The surface this binder covers, on a bacterial DUF1273 family protein, is made mostly of loops, with short stretches of helix. It carries several arginines and lysines alongside aromatic and small polar residues.

Target sequence: MREQTCCFTGHRKISSAEQAEIIDKLKNVIDDLCQRGIRYYGAGGAIGFDTLAAKAVLAMKEKYPGIKLILVFPCLDQTRRWNQRDIEVYERIKSCADKIVYTSQKYTTGCMHKRNRHLVDNSSVCVCYMNKASGGTAYTVRYAQEQGLKIINIA

Starting binder, an 85-residue minibinder: MTLKEGAKKLQEAGIEAYPGFADKKDVIAIKITDRNGEERLIALNEYALLENLDGAEIDPELVQLVMEADDLEEAVDAIIEYAKQ

In silico complex, binder last:
């Protein structure tokens, strides 16, 4: 249900110094959203913020066992060219997800934006990590604003 | 980085690129040789979205590199790295 769904969007490159603060902020935001009745948490499968968000949702299942992690992937072979460590993290998170959606079969020119629109279109809240004016995160946040979502930027 | 600055950075790396206008938006129009030796005309906008300008499928390797970029500068750098291969 859209009204009970949050999506996440953010940058792929996050320094080690920033990760701990972002994880704490994510847990606090998810805790607040859970108390407000948000039950479905949608994340992409990308390295960086998507991964941190998915891990935070899974961690928060300890306190809120009824919440769901929904992974929305842009294509079947998203992890091509990734190193083995990143693939292992991706597969571990994927194995713990409550639902998996693929919005395209192949890496096409629009697949990332199609995935991001799917996340936004099925959500009422967008939690983002955005400190850049261009790129895919900026696109997704602007689209979410246009669609009337509540925006929470933890950057 | 602006689209004009991105075009200049591509040019400095030896890639034919120009500020342009495609599908009702400002872009960098780029001529690049893919891994099969085929010359491709592509467009890159400020959201790091790639589009073909010649109707041919863009190499999935290039698409992945660009779509994983967090901003325009990273997308431009990815195209430069792809062209070096």

All structures and binding effects here are computed, not measured, and may be mistaken. Each round edits the parent sequence, meaning the best design so far, and is judged against it.

## Round 1: p.Glu46Phe

Glu46, in a binder loop, makes a backbone-to-backbone hydrogen bond with target Gly135. After p.Glu46Phe, the binder is predicted to hold the target more tightly. Phe46 keeps that bond and packs on target Ala133 and Ser134, so added surface contact probably explains the gain. The edit is kept.

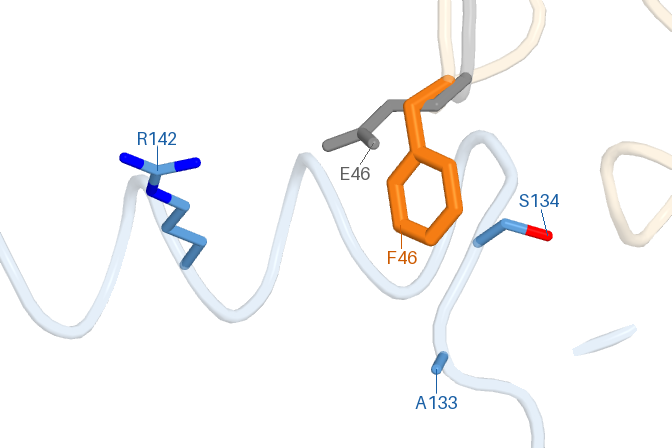
Close-up of p.Glu46Phe with target Ala133, Ser134 and Arg142, the old side chain gray, the new one orange and the target blue. Each close-up shows one of several predicted models, with close polar atoms joined by dashes; only those that persist from model to model count as bonds in the text.

## Round 2: p.Met67Glu

Met67, in binder helix 2, rests on target Met112 and makes a backbone hydrogen bond to target Arg12. Calculations indicate that p.Met67Glu strongly favors complex formation. Glu67 packs on target Thr109 and Met112 and hydrogen-bonds to the Gly110 backbone. A carboxylate plausibly suits both this loop and the positively charged surroundings. The edit joins the parent sequence.

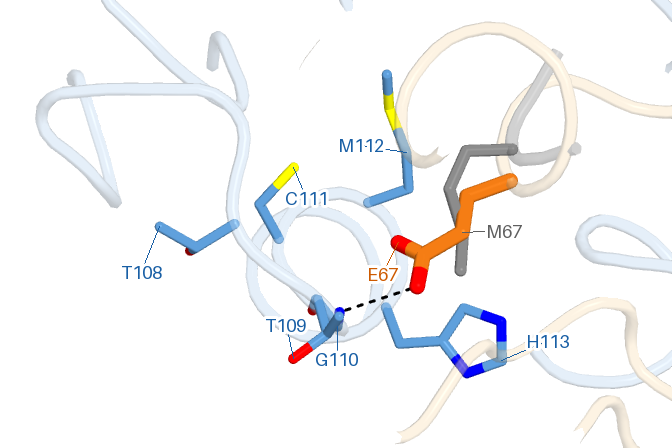
p.Met67Glu beside target Thr109, Gly110 and Met112.

## Round 3: p.Leu49Ile + p.Glu57Arg

Binder Leu49 lies against target His113, and binder Glu57 forms a salt bridge with target Lys106. The pair weakens the predicted association and is dropped. Ile49 still meets His113, but Arg57 loses the bridge and only grazes target Tyr107. Charge reversal is the likelier cause, though neither edit is tested alone.

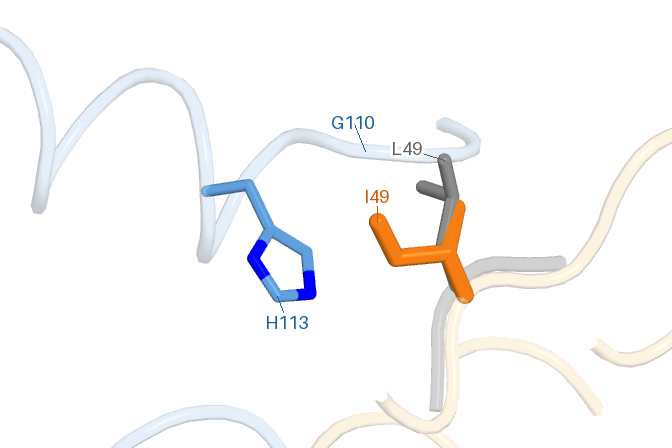
p.Leu49Ile with target Gly110 and His113.

## Round 4: p.Arg35Lys + p.Glu61Asp + p.Val63Leu

Binder Arg35 has no lasting contact, Glu61 brushes target Arg80 and Arg81, and Val63 packs on target Tyr107, Thr108 and Thr109. The variant matches the parent sequence in predicted binding and is not adopted. Asp61 forms salt bridges with both arginines, and Leu63 keeps valine's partners. Lys35 near the like-charged Arg81, and the loss of Glu67's bond to Gly110, may offset any gain.

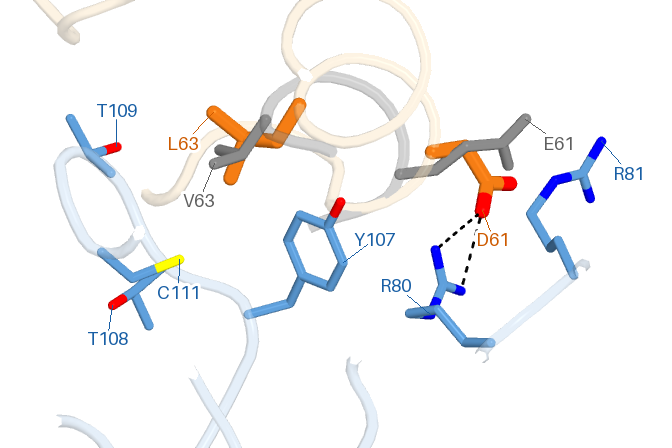
p.Val63Leu and p.Glu61Asp with target Arg80, Arg81, Tyr107 and Thr109.

## Round 5: p.Glu67Ile

Binder Glu67 touches target Thr109 and Met112 and bonds to the Gly110 backbone. The p.Glu67Ile variant is expected to bind far worse, so glutamate stays. Ile67 packs on target Tyr107 and Met112 but lacks the Gly110 bond. Methionine also trails glutamate, suggesting that hydrophobic packing cannot replace the acidic group here.

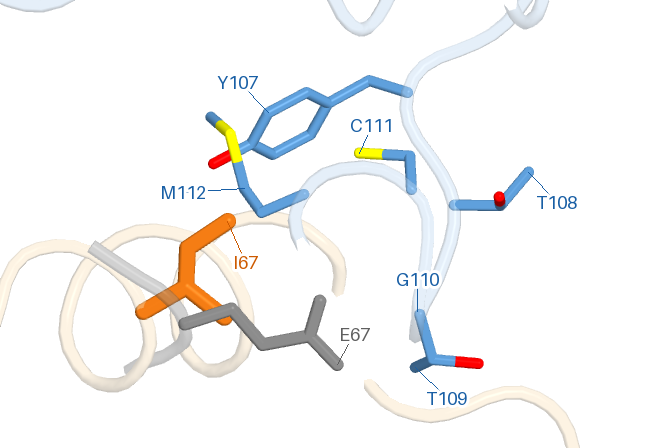
p.Glu67Ile with target Tyr107, Gly110 and Met112.

## Round 6: p.Ile58Met + p.Glu74Pro

Binder Ile58 contacts target Thr109, while Glu74, in binder helix 3, forms a salt bridge with target Lys13. With both edits, the modelled grip is much looser, and neither is kept. Met58 still meets Thr109, but Pro74 makes no lasting contact, and binder Asp70 and Asp71 stop packing on target Lys132. Proline removes a charge and may also distort the helix.

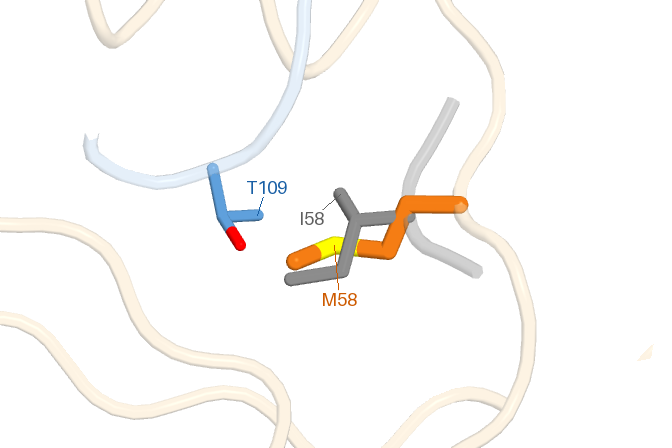
p.Ile58Met with target Thr109.

## Round 7: p.Leu50Phe + p.Glu74Lys

Binder Leu50 skims target Thr109 and Gly110, and binder Glu74 pairs with target Lys13. Calculations indicate that these edits strongly disfavor the complex, so the parent sequence stands. Phe50 packs on Thr109, but Lys74 leaves Lys13, and binder Phe46 loses its bond to target Gly135. The lost salt bridge is a suspect shared with round 6, although neither round isolates it.

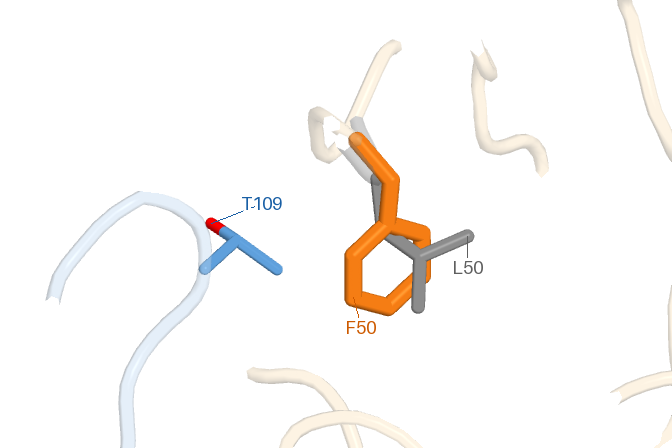
p.Leu50Phe with target Thr109.

## Round 8: p.Ala48His + p.Asp70Asn

Binder Ala48 lightly touches target His113 and Gly135. Binder Asp70 nestles against target His11, Arg12 and Lys132, hydrogen-bonding to the backbone of Arg12 and Lys13. The edits greatly weaken the predicted association and are discarded. No reliable bound arrangement emerges, so lost charge at 70 and crowding at 48 remain guesses.

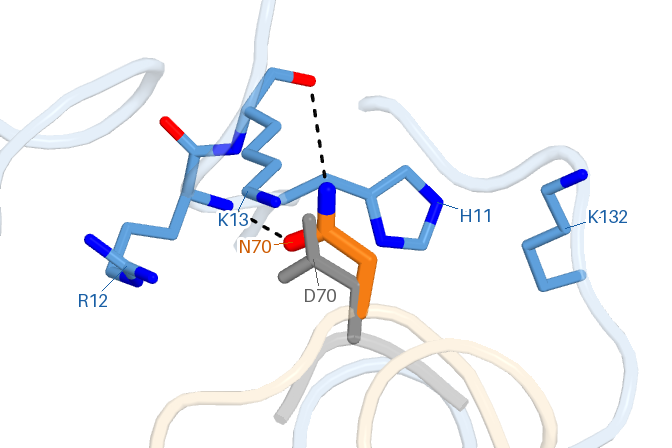
p.Asp70Asn with target His11, Arg12, Lys13 and Lys132.

## Round 9: p.Tyr47Asn

Binder Tyr47 packs on target Gly135, Ala138, Tyr139 and Arg142, with hydrogen bonds to Arg142 and, through its backbone, His113. This variant underperforms the parent sequence in predicted binding, and tyrosine stays. Asn47 keeps both bonds and adds a backbone bond to target Gly136, but packs only on Tyr139. The ring's broad contact appears to matter more than the extra bond.

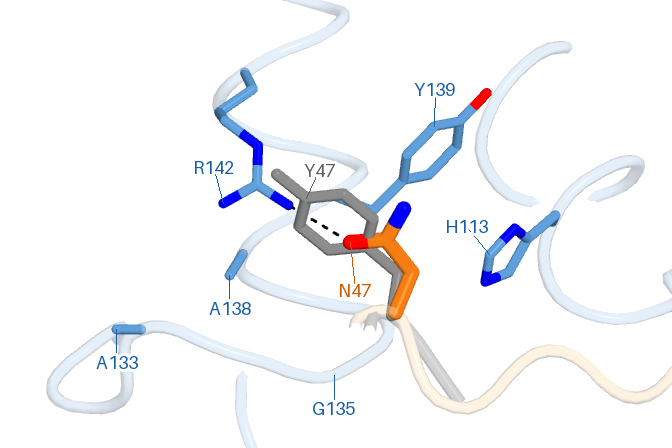
p.Tyr47Asn with target Ala138, Tyr139 and Arg142.

## Round 10: p.Tyr47Trp + p.Glu67Arg + p.Glu68Lys

Binder Tyr47 covers target Ala138, Tyr139 and Arg142, and Glu67 engages target Thr109, Gly110 and Met112. Binder Glu68 contacts target Arg12 and Met112 and hydrogen-bonds to Tyr107. The variant is expected to bind much worse and is set aside. Its placement is too uncertain to read contacts from. Turning acids into bases probably repels this positive surface, though tryptophan's bulk could contribute.

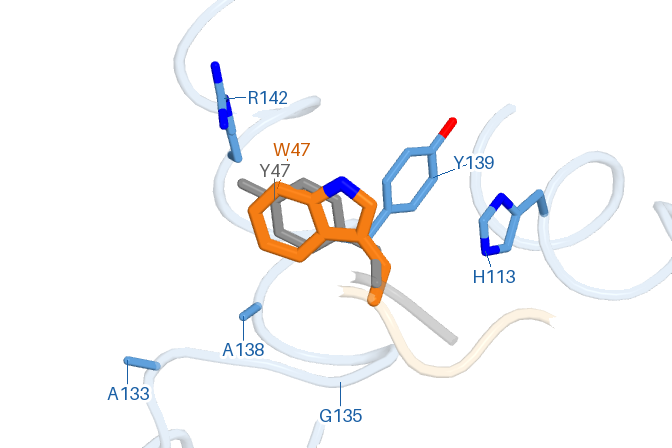
p.Tyr47Trp with target Ala138, Tyr139 and Arg142.

## Round 11: p.Asn52Pro + p.Glu61Asp

Binder Asn52 has no persistent contact, and Glu61 only brushes target Arg80 and Arg81. After these edits, the binder is predicted to hold on more tightly, and both carry forward. Pro52 grazes target Thr109, while Asp61 forms salt bridges with both arginines. The shorter acid may sit better, but it brought no net gain in round 4's combination, so proline may share the credit.

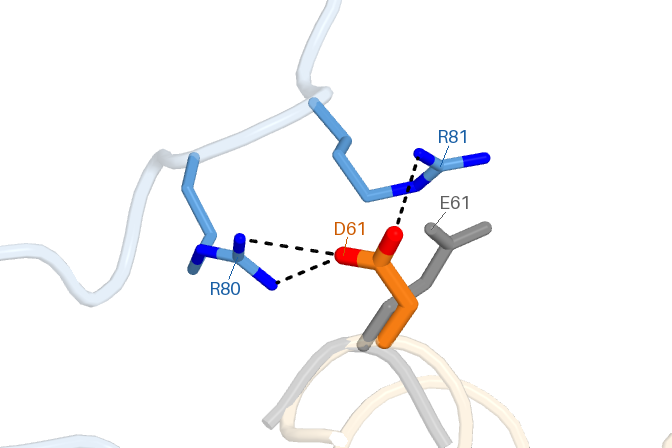
p.Glu61Asp with target Arg80 and Arg81.

## Round 12: p.Gln64Leu

Binder Gln64 hydrogen-bonds to target Arg80, including its backbone, and packs on Arg80 and Tyr107. Calculations indicate that p.Gln64Leu disfavors the complex, so glutamine remains. Leu64 packs on target Arg80, Arg81 and Tyr107, but its side chain cannot hydrogen-bond, which probably explains the loss.

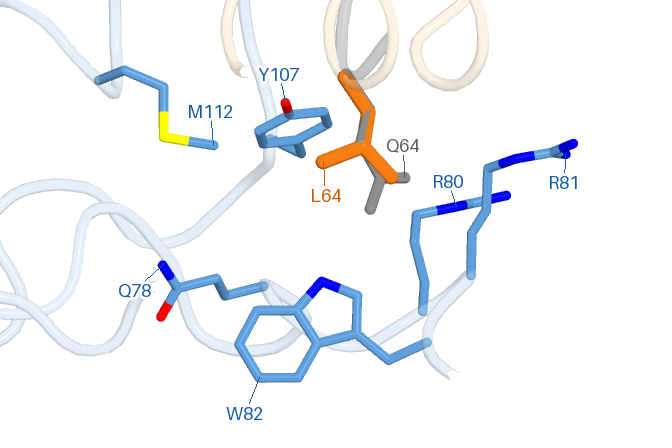
p.Gln64Leu with target Arg80, Arg81 and Tyr107.

## Round 13: p.Val63Leu

Binder Val63 now rests on target Tyr107 and Thr109. The edit leaves the predicted association essentially unchanged and is not adopted. Leu63 also reaches target Thr108, but binder Gln64 loses its bond to the target Arg80 backbone. Either aliphatic side chain seems adequate.

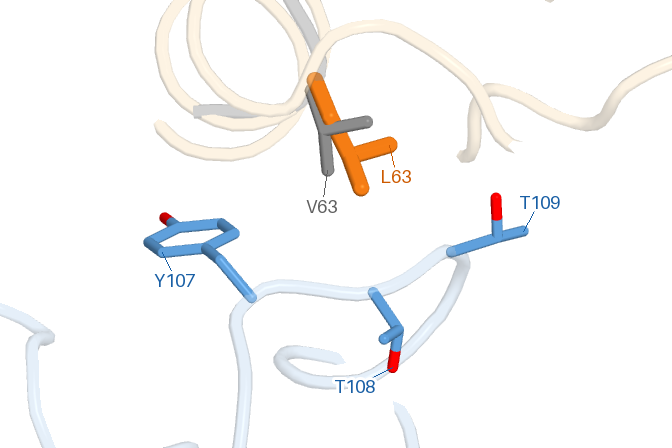
p.Val63Leu with target Tyr107, Thr108 and Thr109.

## Round 14: p.Pro52Tyr + p.Asp70Gly

Binder Pro52 skims target Thr109, and Asp70 bonds to the backbone of target Arg12 and Lys13. The variant falls far below the parent sequence in predicted binding and is dropped. Tyr52 finds no stable partner, and Gly70 loses those bonds, retaining only faint contacts. Together with round 8, this points to Asp70 as an anchor, though both rounds include another edit.

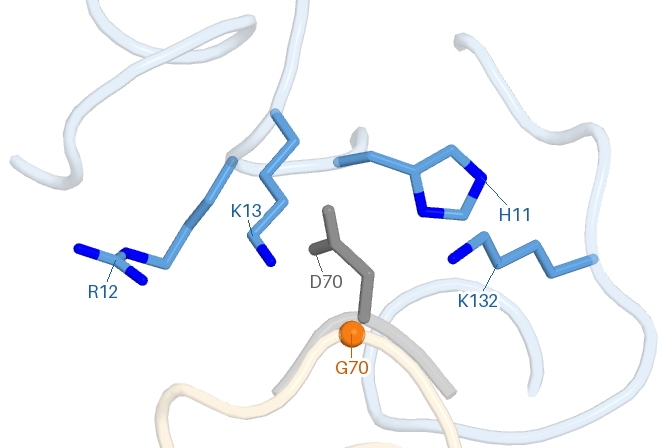
p.Asp70Gly with target His11, Arg12, Lys13 and Lys132.

## Round 15: p.Ile58Pro

Ile58, in a binder loop, lies against target Thr109. The p.Ile58Pro variant is expected to bind about equally well, and the parent sequence is retained. Pro58 keeps the contact, and binder Glu57 gains a hydrogen bond to the Thr109 backbone. This loop apparently tolerates proline.

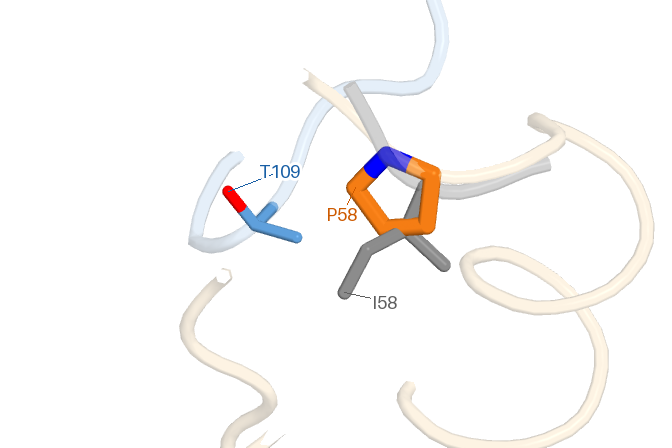
p.Ile58Pro with target Thr109.

## Round 16: p.Ala48Asn + p.Pro60Val + p.Val63Leu

Binder Ala48 grazes target Gly135, Pro60 grazes target Arg80 and Tyr107, and Val63 packs on target Tyr107 and Thr109. With these edits, the modelled grip is tighter, and all are kept. Asn48 and Val60 turn the light touches into packing, and Leu63 adds target Thr108. Since p.Val63Leu alone is neutral, the gain probably involves position 48, 60 or both.

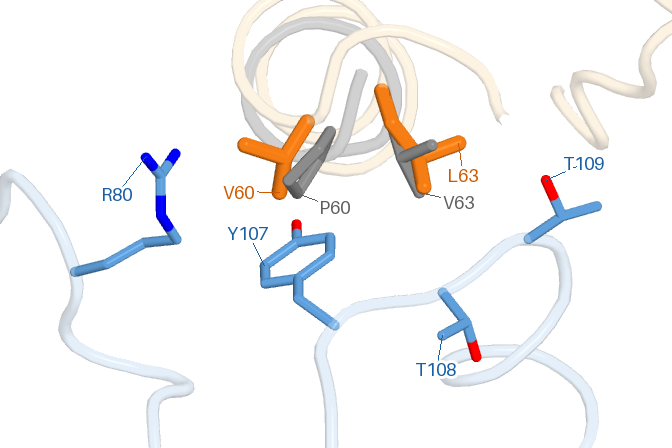
p.Val63Leu and p.Pro60Val with target Arg80, Tyr107, Thr108 and Thr109.

## What the target asks of a binder

The best design carries p.Glu46Phe + p.Ala48Asn + p.Asn52Pro + p.Pro60Val + p.Glu61Asp + p.Val63Leu + p.Met67Glu. It is predicted to bind far better than the starting binder, with a confidently modelled interface.

Final sequence: MTLKEGAKKLQEAGIEAYPGFADKKDVIAIKITDRNGEERLIALNFYNLLEPLDGAEIDVDLLQLVEEADDLEEAVDAIIEYAKQ

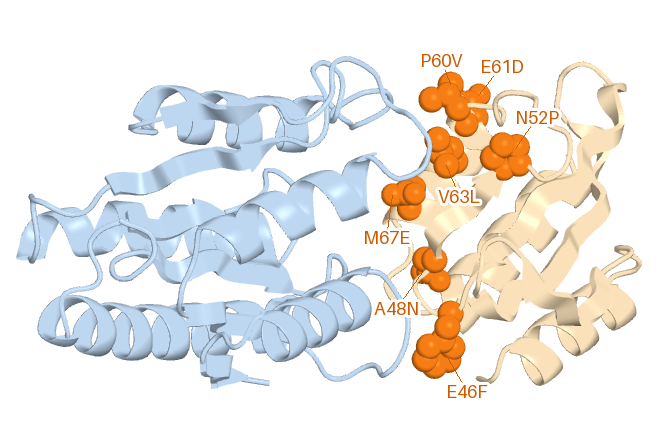
The whole final complex, target pale blue and binder pale orange, with side chains that differ from the start as orange spheres.

The predictions favor an acidic binder face. Binder Asp61 pairs with target Arg80 and Arg81, Asp71 with Lys132, and Glu74 with Lys13, while Glu68 and Asp70 sit against target Arg12. Glutamate at binder position 67 gives the largest predicted gain, although its bond to target Gly110 does not persist in the final model.

They also favor aromatic rings at binder positions 46 and 47, covering the target from Ala133 to Arg142, aliphatic side chains at 60 and 63 against target Tyr107, and a hydrogen-bonding glutamine at 64. They argue against shrinking binder Tyr47, placing hydrophobic residues at 64 or 67 and, on the evidence of combined edits, removing or reversing the negative charges at 57, 68, 70 and 74.